Designing an antibody against a DUF3572 family protein

The target is a DUF3572 family protein from a Rhodospirillaceae bacterium: MKLARDRAEVLALQALAFIASDEDLLPRFLALTGMDVDGLRTAAGETGTLIAVMDFIMFDDTLVGRFAEFASLEPDVAGQIRFALAGPEVDPV

The starting antibody Fv, numbered sequentially along each chain, is: VH: QVQLVQSGAEVKKPGSSVKVSCKASGGLFSLQLISWVRQAPGQGLEWMGGIIRTLGSANYAQKFQGRVTITADESTSTAYMELSSLRSEDTAVYYCARLMRKRKGYTFDVWGKGTTVTVSS VL: QSVLTQPPSVSAAPGQKVTISCSGSSSNIGRLSVSWYQQLPGTAPKLLIYDDDERASGIPDRFSGSKSGTSATLGITGLQTGDEADYYCGTTSAGPNPKAVFGGGTKLTVL

Predicted complex (target, then binder):
Amino acid sequence: MKLARDRAEVLALQALAFIASDEDLLPRFLALTGMDVDGLRTAAGETGTLIAVMDFIMFDDTLVGRFAEFASLEPDVAGQIRFALAGPEVDPV
Amino acid sequence: QVQLVQSGAEVKKPGSSVKVSCKASGGLFSLQLISWVRQAPGQGLEWMGGIIRTLGSANYAQKFQGRVTITADESTSTAYMELSSLRSEDTAVYYCARLMRKRKGYTFDVWGKGTTVTVSS
Amino acid sequence: QSVLTQPPSVSAAPGQKVTISCSGSSSNIGRLSVSWYQQLPGTAPKLLIYDDDERASGIPDRFSGSKSGTSATLGITGLQTGDEADYYCGTTSAGPNPKAVFGGGTKLTVL
């Protein structure tokens, strides 16, 4: 079954929690995106932020596996989340 | 630096409910994993449940399923634990603690000072 | 009854060494990192050791941790009267279904 946009957003918020609850991942994500803690807090629900979260996780197969374990998901769901967030309603960049 | 500040001591009658608060200072409260752990007098630590605050999702130890509700208020950076149908056996110190992943795994790296709940008739 | 088994008490004189064991199973210690918590009398628990053998910030190097198979050990050398406390091992997983397990605790008496 294809992942609905609303469910993808919920799961991507879990991915953000996965990053933010990790001593090493949170600083790396903030550095990569140029955000600080307060900026991330205010932008956490924005689609662009959630896409950046999923891109960060998907660059590393180990992180994909760890996120899947954290969220009790199958490993291929991370790609489905990313695809649903950037679906027909989001232009390619 | 994250600090967890808990509400004050409570004295309750059997059959009533108690709601303990845990206010987080600093950091990304809405993204932090907060757990509740209790300790009856002279006893060990007992995990009750935890919450992912961004989703309002909570998971509970089987022993407390049906009696405990863990919630959060993002606007005040506060987590809550409510325990209903209180019994004398629920007399304990109730701690909130933050779960953080270190290099290999997860640990409770920040603890509140505890809230004493006394249940007596 | 705790899933993680610790001796109920240990004791030694100032300056000596003690070890505190924590026995579990393949489903906890065998696959999850082990933490140790110190609880001084009348205080909240404090993280002492994480990731099996890493000291938390500010913890002196006379505290050490190790893990082998499904068992973990906390070592304390150069015992001081201020080390008198309850010590707990624990394993934790996180996620939308977090689960934490603590040992029964070990009371350390420094005589």

All structures and outcomes here are computed rather than measured, so every effect on binding is a prediction.

What happens when the starting design, our first baseline, takes heavy p.Tyr106Arg in CDR-H3?

Result: Predicted binding is greatly reduced. Heavy Tyr106 rests against target Phe70, whereas the arginine variant has no reliable placement. A flexible, charged side chain probably substitutes poorly for the aromatic ring in this setting.

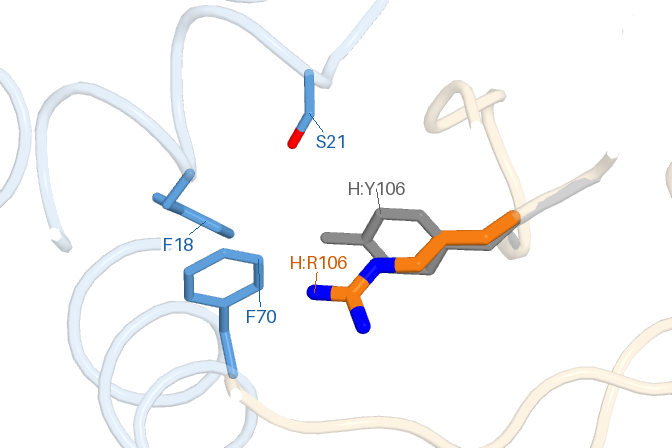
Heavy p.Tyr106Arg overlaid on the baseline pose, with the old side chain gray, the new one orange, and target Phe18, Ser21 and Phe70 blue. Dashes in these pictures mark polar contacts in a single prediction; a bond that most other predictions lack is treated as absent in the text.

How does heavy p.Leu31Gly in CDR-H1 fare alongside light p.Gly95Asp/p.Pro96Ile in CDR-L3?

Result: The variant underperforms badly in silico and cannot be placed with confidence. In the baseline, heavy Leu31 meets target Leu16 and Ala20, light Gly95 grazes target Phe70, and light Pro96 lies against target Ala71. Losing leucine's hydrophobic contact may matter, but the mutations are not separated.

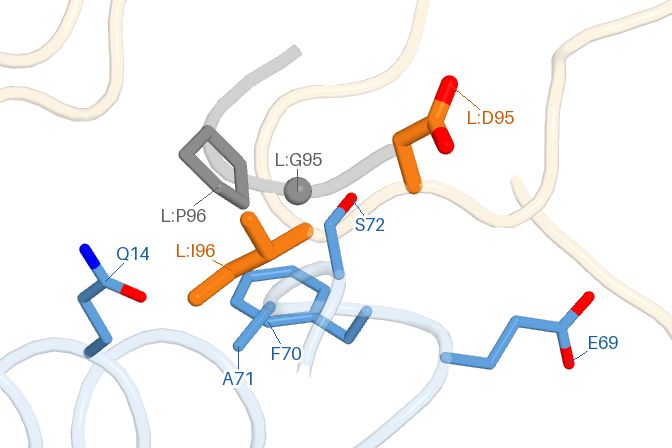
Light p.Gly95Asp/p.Pro96Ile overlaid on the baseline pose near target Glu69, Phe70 and Ala71.

What does heavy p.Arg101Met do in CDR-H3?

Result: It is predicted to destabilize the complex severely, leaving the pose uncertain. Heavy Arg101 forms backbone hydrogen bonds with target Ser21 and Glu23 and a salt bridge with target Asp22. Methionine cannot supply that charge, which apparently outweighs any repulsion from nearby target Arg66.

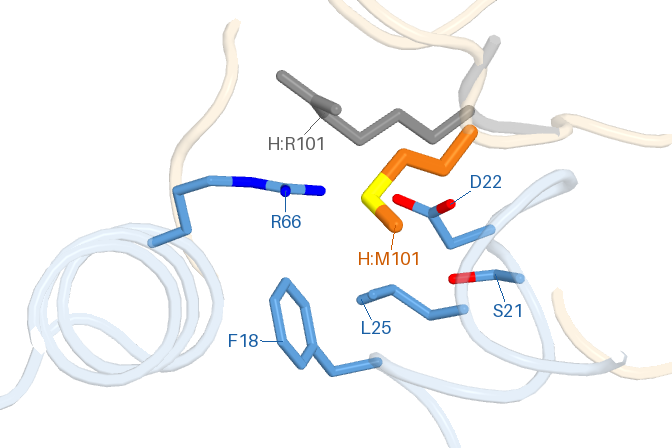
Heavy p.Arg101Met overlaid on the baseline pose near target Ser21, Asp22 and Arg66.

What about a small, neutral side chain, with heavy p.Tyr106Asn?

Result: This is a far poorer predicted binder, with no dependable pose. Asparagine is probably too short and polar to replace tyrosine against target Phe70.

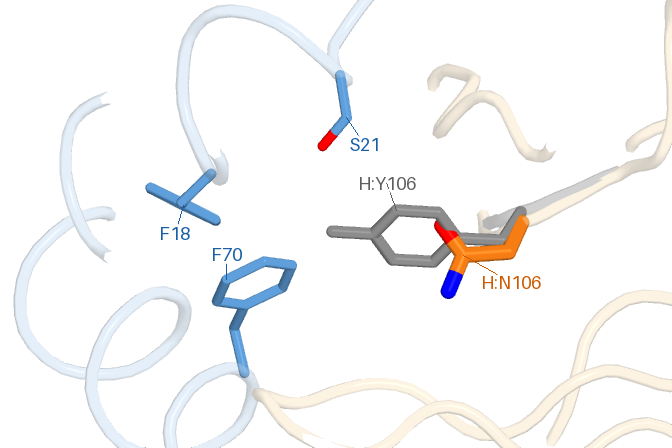
Heavy p.Tyr106Asn overlaid on the baseline pose near target Phe18, Ser21 and Phe70.

What follows from heavy p.Met100Val in CDR-H3 with light p.Ala94Gln/p.Gly95Ser?

Result: The combination is predicted to be very harmful, and no clear pose emerges. Originally, heavy Met100 lies against target Ser21 and Asp22, while light Ala94 and, faintly, Gly95 touch target Phe70. Valine may lack reach or glutamine may crowd its neighbor.

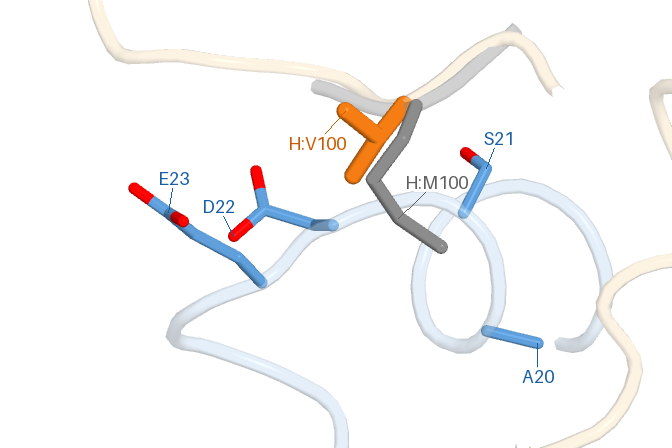
Heavy p.Met100Val beside target Ala20, Ser21, Asp22 and Glu23.

How does the complex respond to light p.Gly95Tyr alone?

Result: Predicted binding is sharply reduced. Glycine only brushes target Phe70, and the tyrosine variant finds no convincing placement. The loop may have no room for a ring.

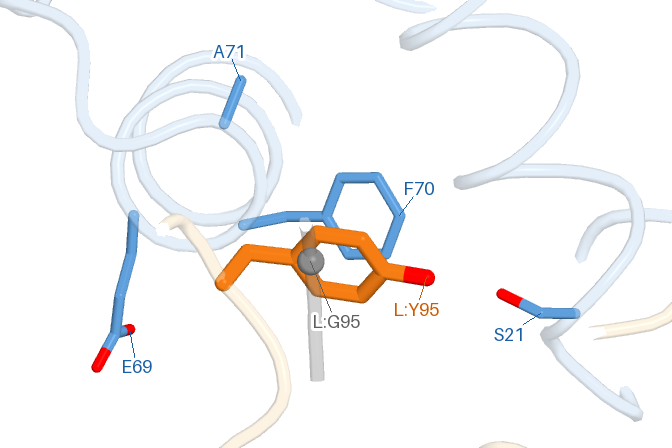
Light p.Gly95Tyr overlaid on the baseline pose near target Glu69, Phe70 and Ala71.

What comes of exchanging positive residues in CDR-H3, with heavy p.Arg103Lys?

Result: Predicted binding is essentially unchanged, and the baseline stays. Both side chains scarcely reach target Asp24, so the swap preserves both the charge and a marginal contact.

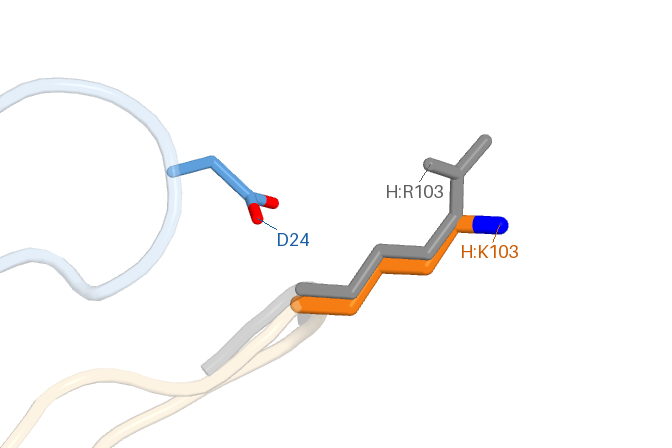
Heavy p.Arg103Lys beside target Asp24.

How does heavy p.Arg103Gly fare with light p.Ser93Thr/p.Gly95Ser?

Result: This is a far better predicted binder and becomes the baseline. Light Ser95 now sits against target Phe70, which glycine only skimmed. Heavy residue 103 trades a faint contact with target Asp24 for one with Glu23, and light residue 93 makes no lasting contact in either form. Serine may fill a small gap, but it also appeared in the unsuccessful fifth round, and no mutation earns the credit alone.

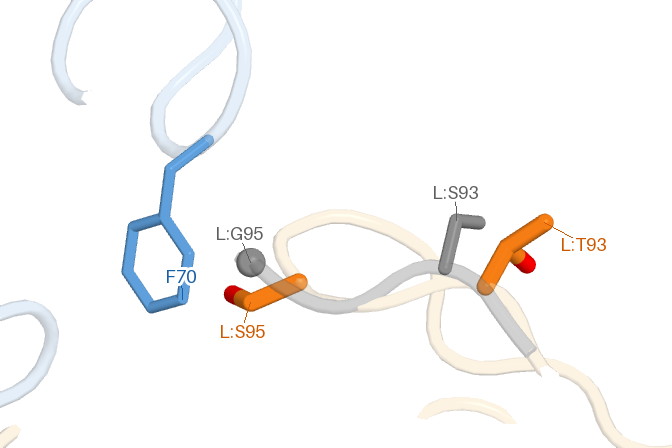
Light p.Ser93Thr/p.Gly95Ser with target Phe70.

What is the effect of heavy p.Thr54Asp in CDR-H2?

Result: It underperforms in silico and is dropped. Both residues lean on target Leu13, and heavy Tyr106 even gains packing with target Phe70. The likely cost is placing a charge beside a hydrophobic side chain.

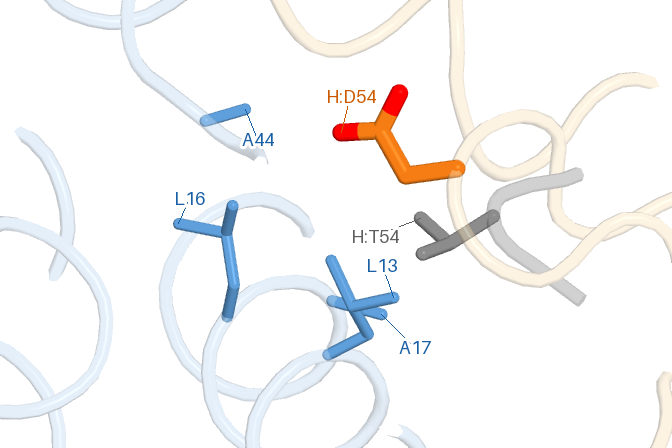
Heavy p.Thr54Asp near target Leu13, Leu16 and Ala17.

Where does heavy p.Leu28Phe/p.Gly103Ser/p.Tyr106Lys lead?

Result: It is predicted to destabilize the complex greatly, with no trustworthy pose. Heavy Leu28 in CDR-H1 nestles among target Leu26, Val37, Leu40 and Arg41. Heavy Gly103 only grazes target Glu23, as heavy Tyr106 does target Ser21 and Phe70. Phenylalanine may overfill the leucine's site, though losing tyrosine is also a plausible cause.

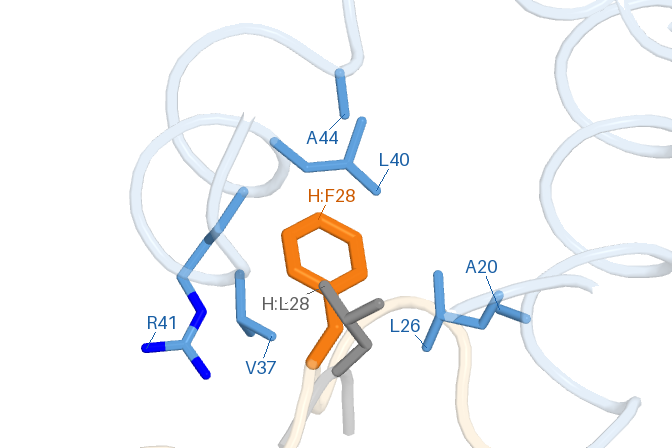
Heavy p.Leu28Phe among target Leu26, Val37, Leu40 and Arg41.

What happens with heavy p.Ala58Thr in CDR-H2?

Result: Predicted binding is improved, and the mutation is kept. Neither residue holds a contact with the target, but heavy Thr54 gains packing against target Ala17, and heavy Leu55 against target Ala71. The effect seems indirect, perhaps through loop positioning.

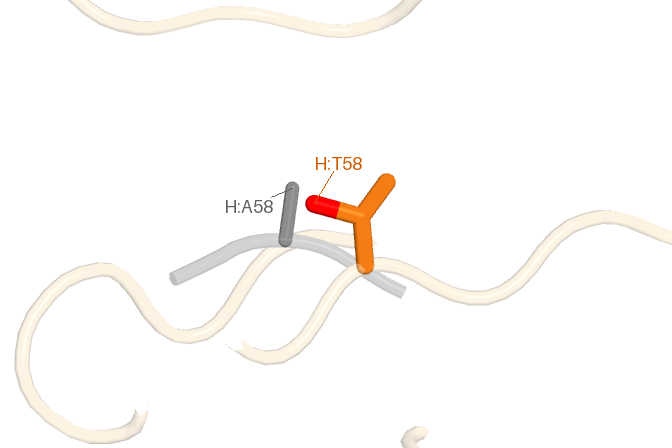
Heavy p.Ala58Thr, with no target residue near enough to draw.

And what of heavy p.Leu33Pro in CDR-H1?

Result: It is predicted to be helpful and joins the baseline. Like leucine, proline hardly touches target Ser21, but heavy Leu28 now also reaches target Ala20. Proline's restricted backbone may favor a suitable loop shape.

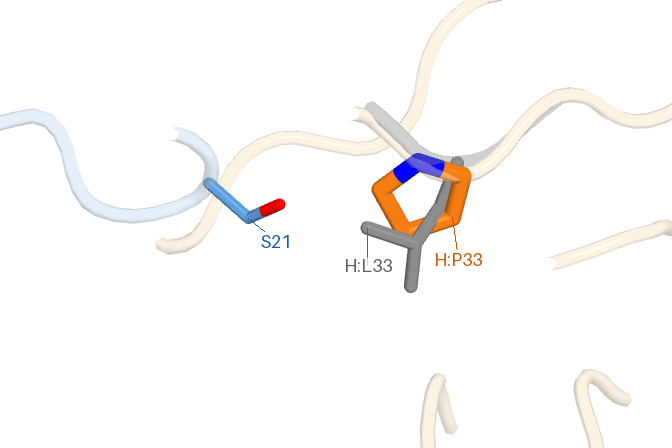
Heavy p.Leu33Pro beside target Ser21.

How does heavy p.Thr54Ser/p.Lys104Arg/p.Tyr106Arg compare?

Result: It is a much poorer predicted binder, and the antibody shifts on the target. Heavy residue 54 leaves target Gln14 and Ala17 for Ala52 and Asp55. Heavy residue 106 leaves target Ser21 and Phe70 for Gly34 and a salt bridge with Asp36, which the previously unengaged heavy residue 104 also brushes. CDR-H1 loses contacts with target Ala17, Ala20 and Arg41, and the new interactions apparently do not compensate.

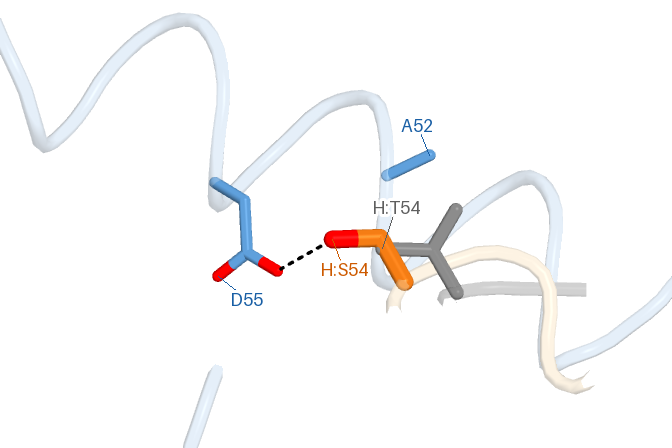
Heavy p.Thr54Ser near target Ala52 and Asp55, with the old binder overlaid on the new pose.

What does heavy p.Tyr106Arg do by itself in the current baseline?

Result: Predicted binding is again greatly reduced. Arginine replaces tyrosine's faint contacts with a hydrogen bond to target Ser21, while heavy Leu55 gains target Leu13 and light Pro96 gains target Phe70. However, heavy Leu28 loses target Ala20, and heavy Leu31 and Thr54 lose backbone hydrogen bonds to target Ser21 and Gln14, respectively. Those losses may outweigh the gains here.

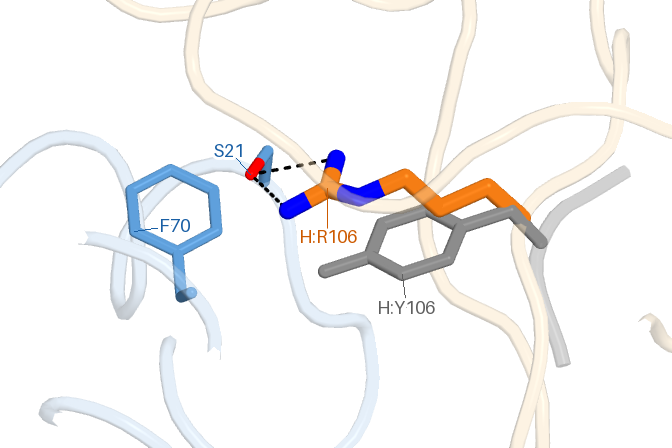
Heavy p.Tyr106Arg beside target Ser21 and Phe70.

What comes of heavy p.Ser30Gly/p.Arg53Ser/p.Tyr106Arg with light p.Pro96Met?

Result: The set outperforms the baseline in silico and is carried forward. Where light Pro96 only skimmed target Phe70 and Ser72, methionine fits against target Gln14 and Phe70, and its backbone hydrogen bonds to that of Phe70. Heavy Arg106 just grazes target Phe70, and heavy residues 30 (CDR-H1) and 53 (CDR-H2) have no persistent contact before or after. Heavy Leu55 gains target Leu13 and Ala17, and light Ala94 gains target Glu69. The previous round's losses recur, so the new packing plausibly offsets them, although methionine's share is not isolated.

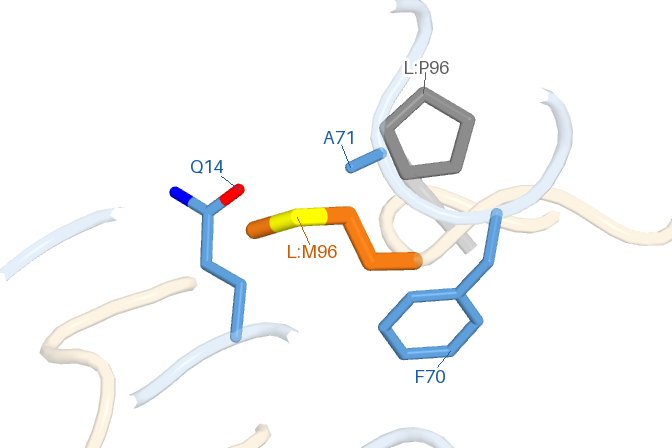
Light p.Pro96Met near target Gln14, Phe70 and Ala71, with the old binder overlaid on the new pose.

What is the effect of heavy p.Met100Ser?

Result: It is predicted to be very harmful, leaving the pose unresolved. Methionine spans target Ser21, Asp22 and Glu23, where a helix gives way to a loop. Serine is probably too short to cover that surface.

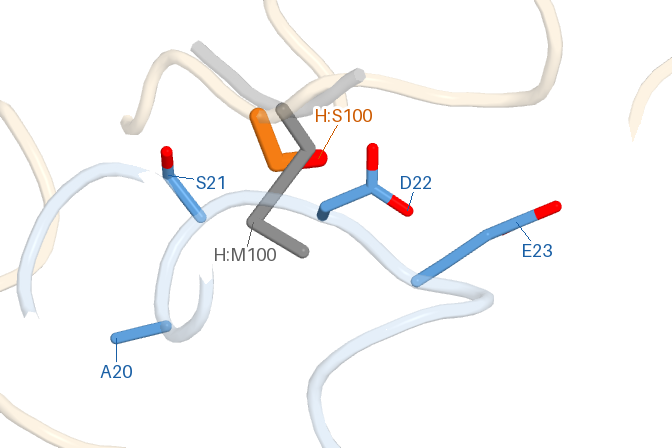
Heavy p.Met100Ser beside target Ala20, Ser21, Asp22 and Glu23.

How does heavy p.Leu31Pro/p.Leu55Gly/p.Met100Asp fare?

Result: It underperforms severely in silico, without a credible pose. Heavy Leu31 covers target Leu16, Ala17 and Ala20, and heavy Leu55 covers target Leu13, Gln14 and Ala17. Removing them likely strips hydrophobic packing from this helix, while heavy Asp100 may repel target Asp22 and Glu23. The individual costs are unknown.

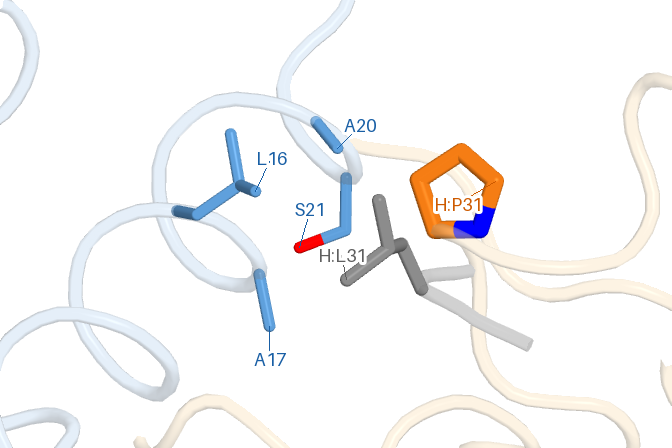
Heavy p.Leu31Pro overlaid on the baseline pose near target Leu16, Ala17 and Ala20.

The best design, a far better predicted binder than the start, carries heavy p.Ser30Gly/p.Leu33Pro/p.Arg53Ser/p.Ala58Thr/p.Arg103Gly/p.Tyr106Arg and light p.Ser93Thr/p.Gly95Ser/p.Pro96Met. Its interface is modelled with confidence, and its sequence is: VH: QVQLVQSGAEVKKPGSSVKVSCKASGGLFGLQPISWVRQAPGQGLEWMGGIISTLGSTNYAQKFQGRVTITADESTSTAYMELSSLRSEDTAVYYCARLMRKGKGRTFDVWGKGTTVTVSS VL: QSVLTQPPSVSAAPGQKVTISCSGSSSNIGRLSVSWYQQLPGTAPKLLIYDDDERASGIPDRFSGSKSGTSATLGITGLQTGDEADYYCGTTTASMNPKAVFGGGTKLTVL

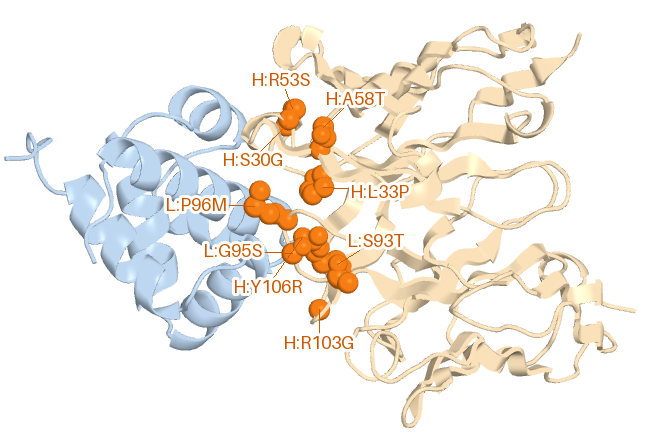
The final complex, with the target pale blue, the binder pale orange, and side chains that differ from the start as orange spheres.

For this target, the predictions favor hydrophobic side chains along its helices: heavy Leu28 against target Leu26, Val37 and Arg41, and heavy Leu31 and Leu55, with an uncharged Thr54, along the target face from Leu13 to Ala20. At the acidic loop they favor the long heavy Met100 and positive partners, heavy Arg101 for target Asp22 and heavy Lys102 for target Glu23. Around target Glu69 and Phe70, the preferred combination has small light Ala94 and Ser95 beside the longer light Met96.

The predictions disfavor shortening heavy Met100, neutralizing heavy Arg101, or placing aspartate at heavy 54 or a bulky ring at light 95. Replacing the helix-facing leucines also fares poorly, though only combinations test this. Heavy 106 depends on context: tyrosine beats each lone substitution tried, and arginine is accommodated only in the combination that includes light Met96.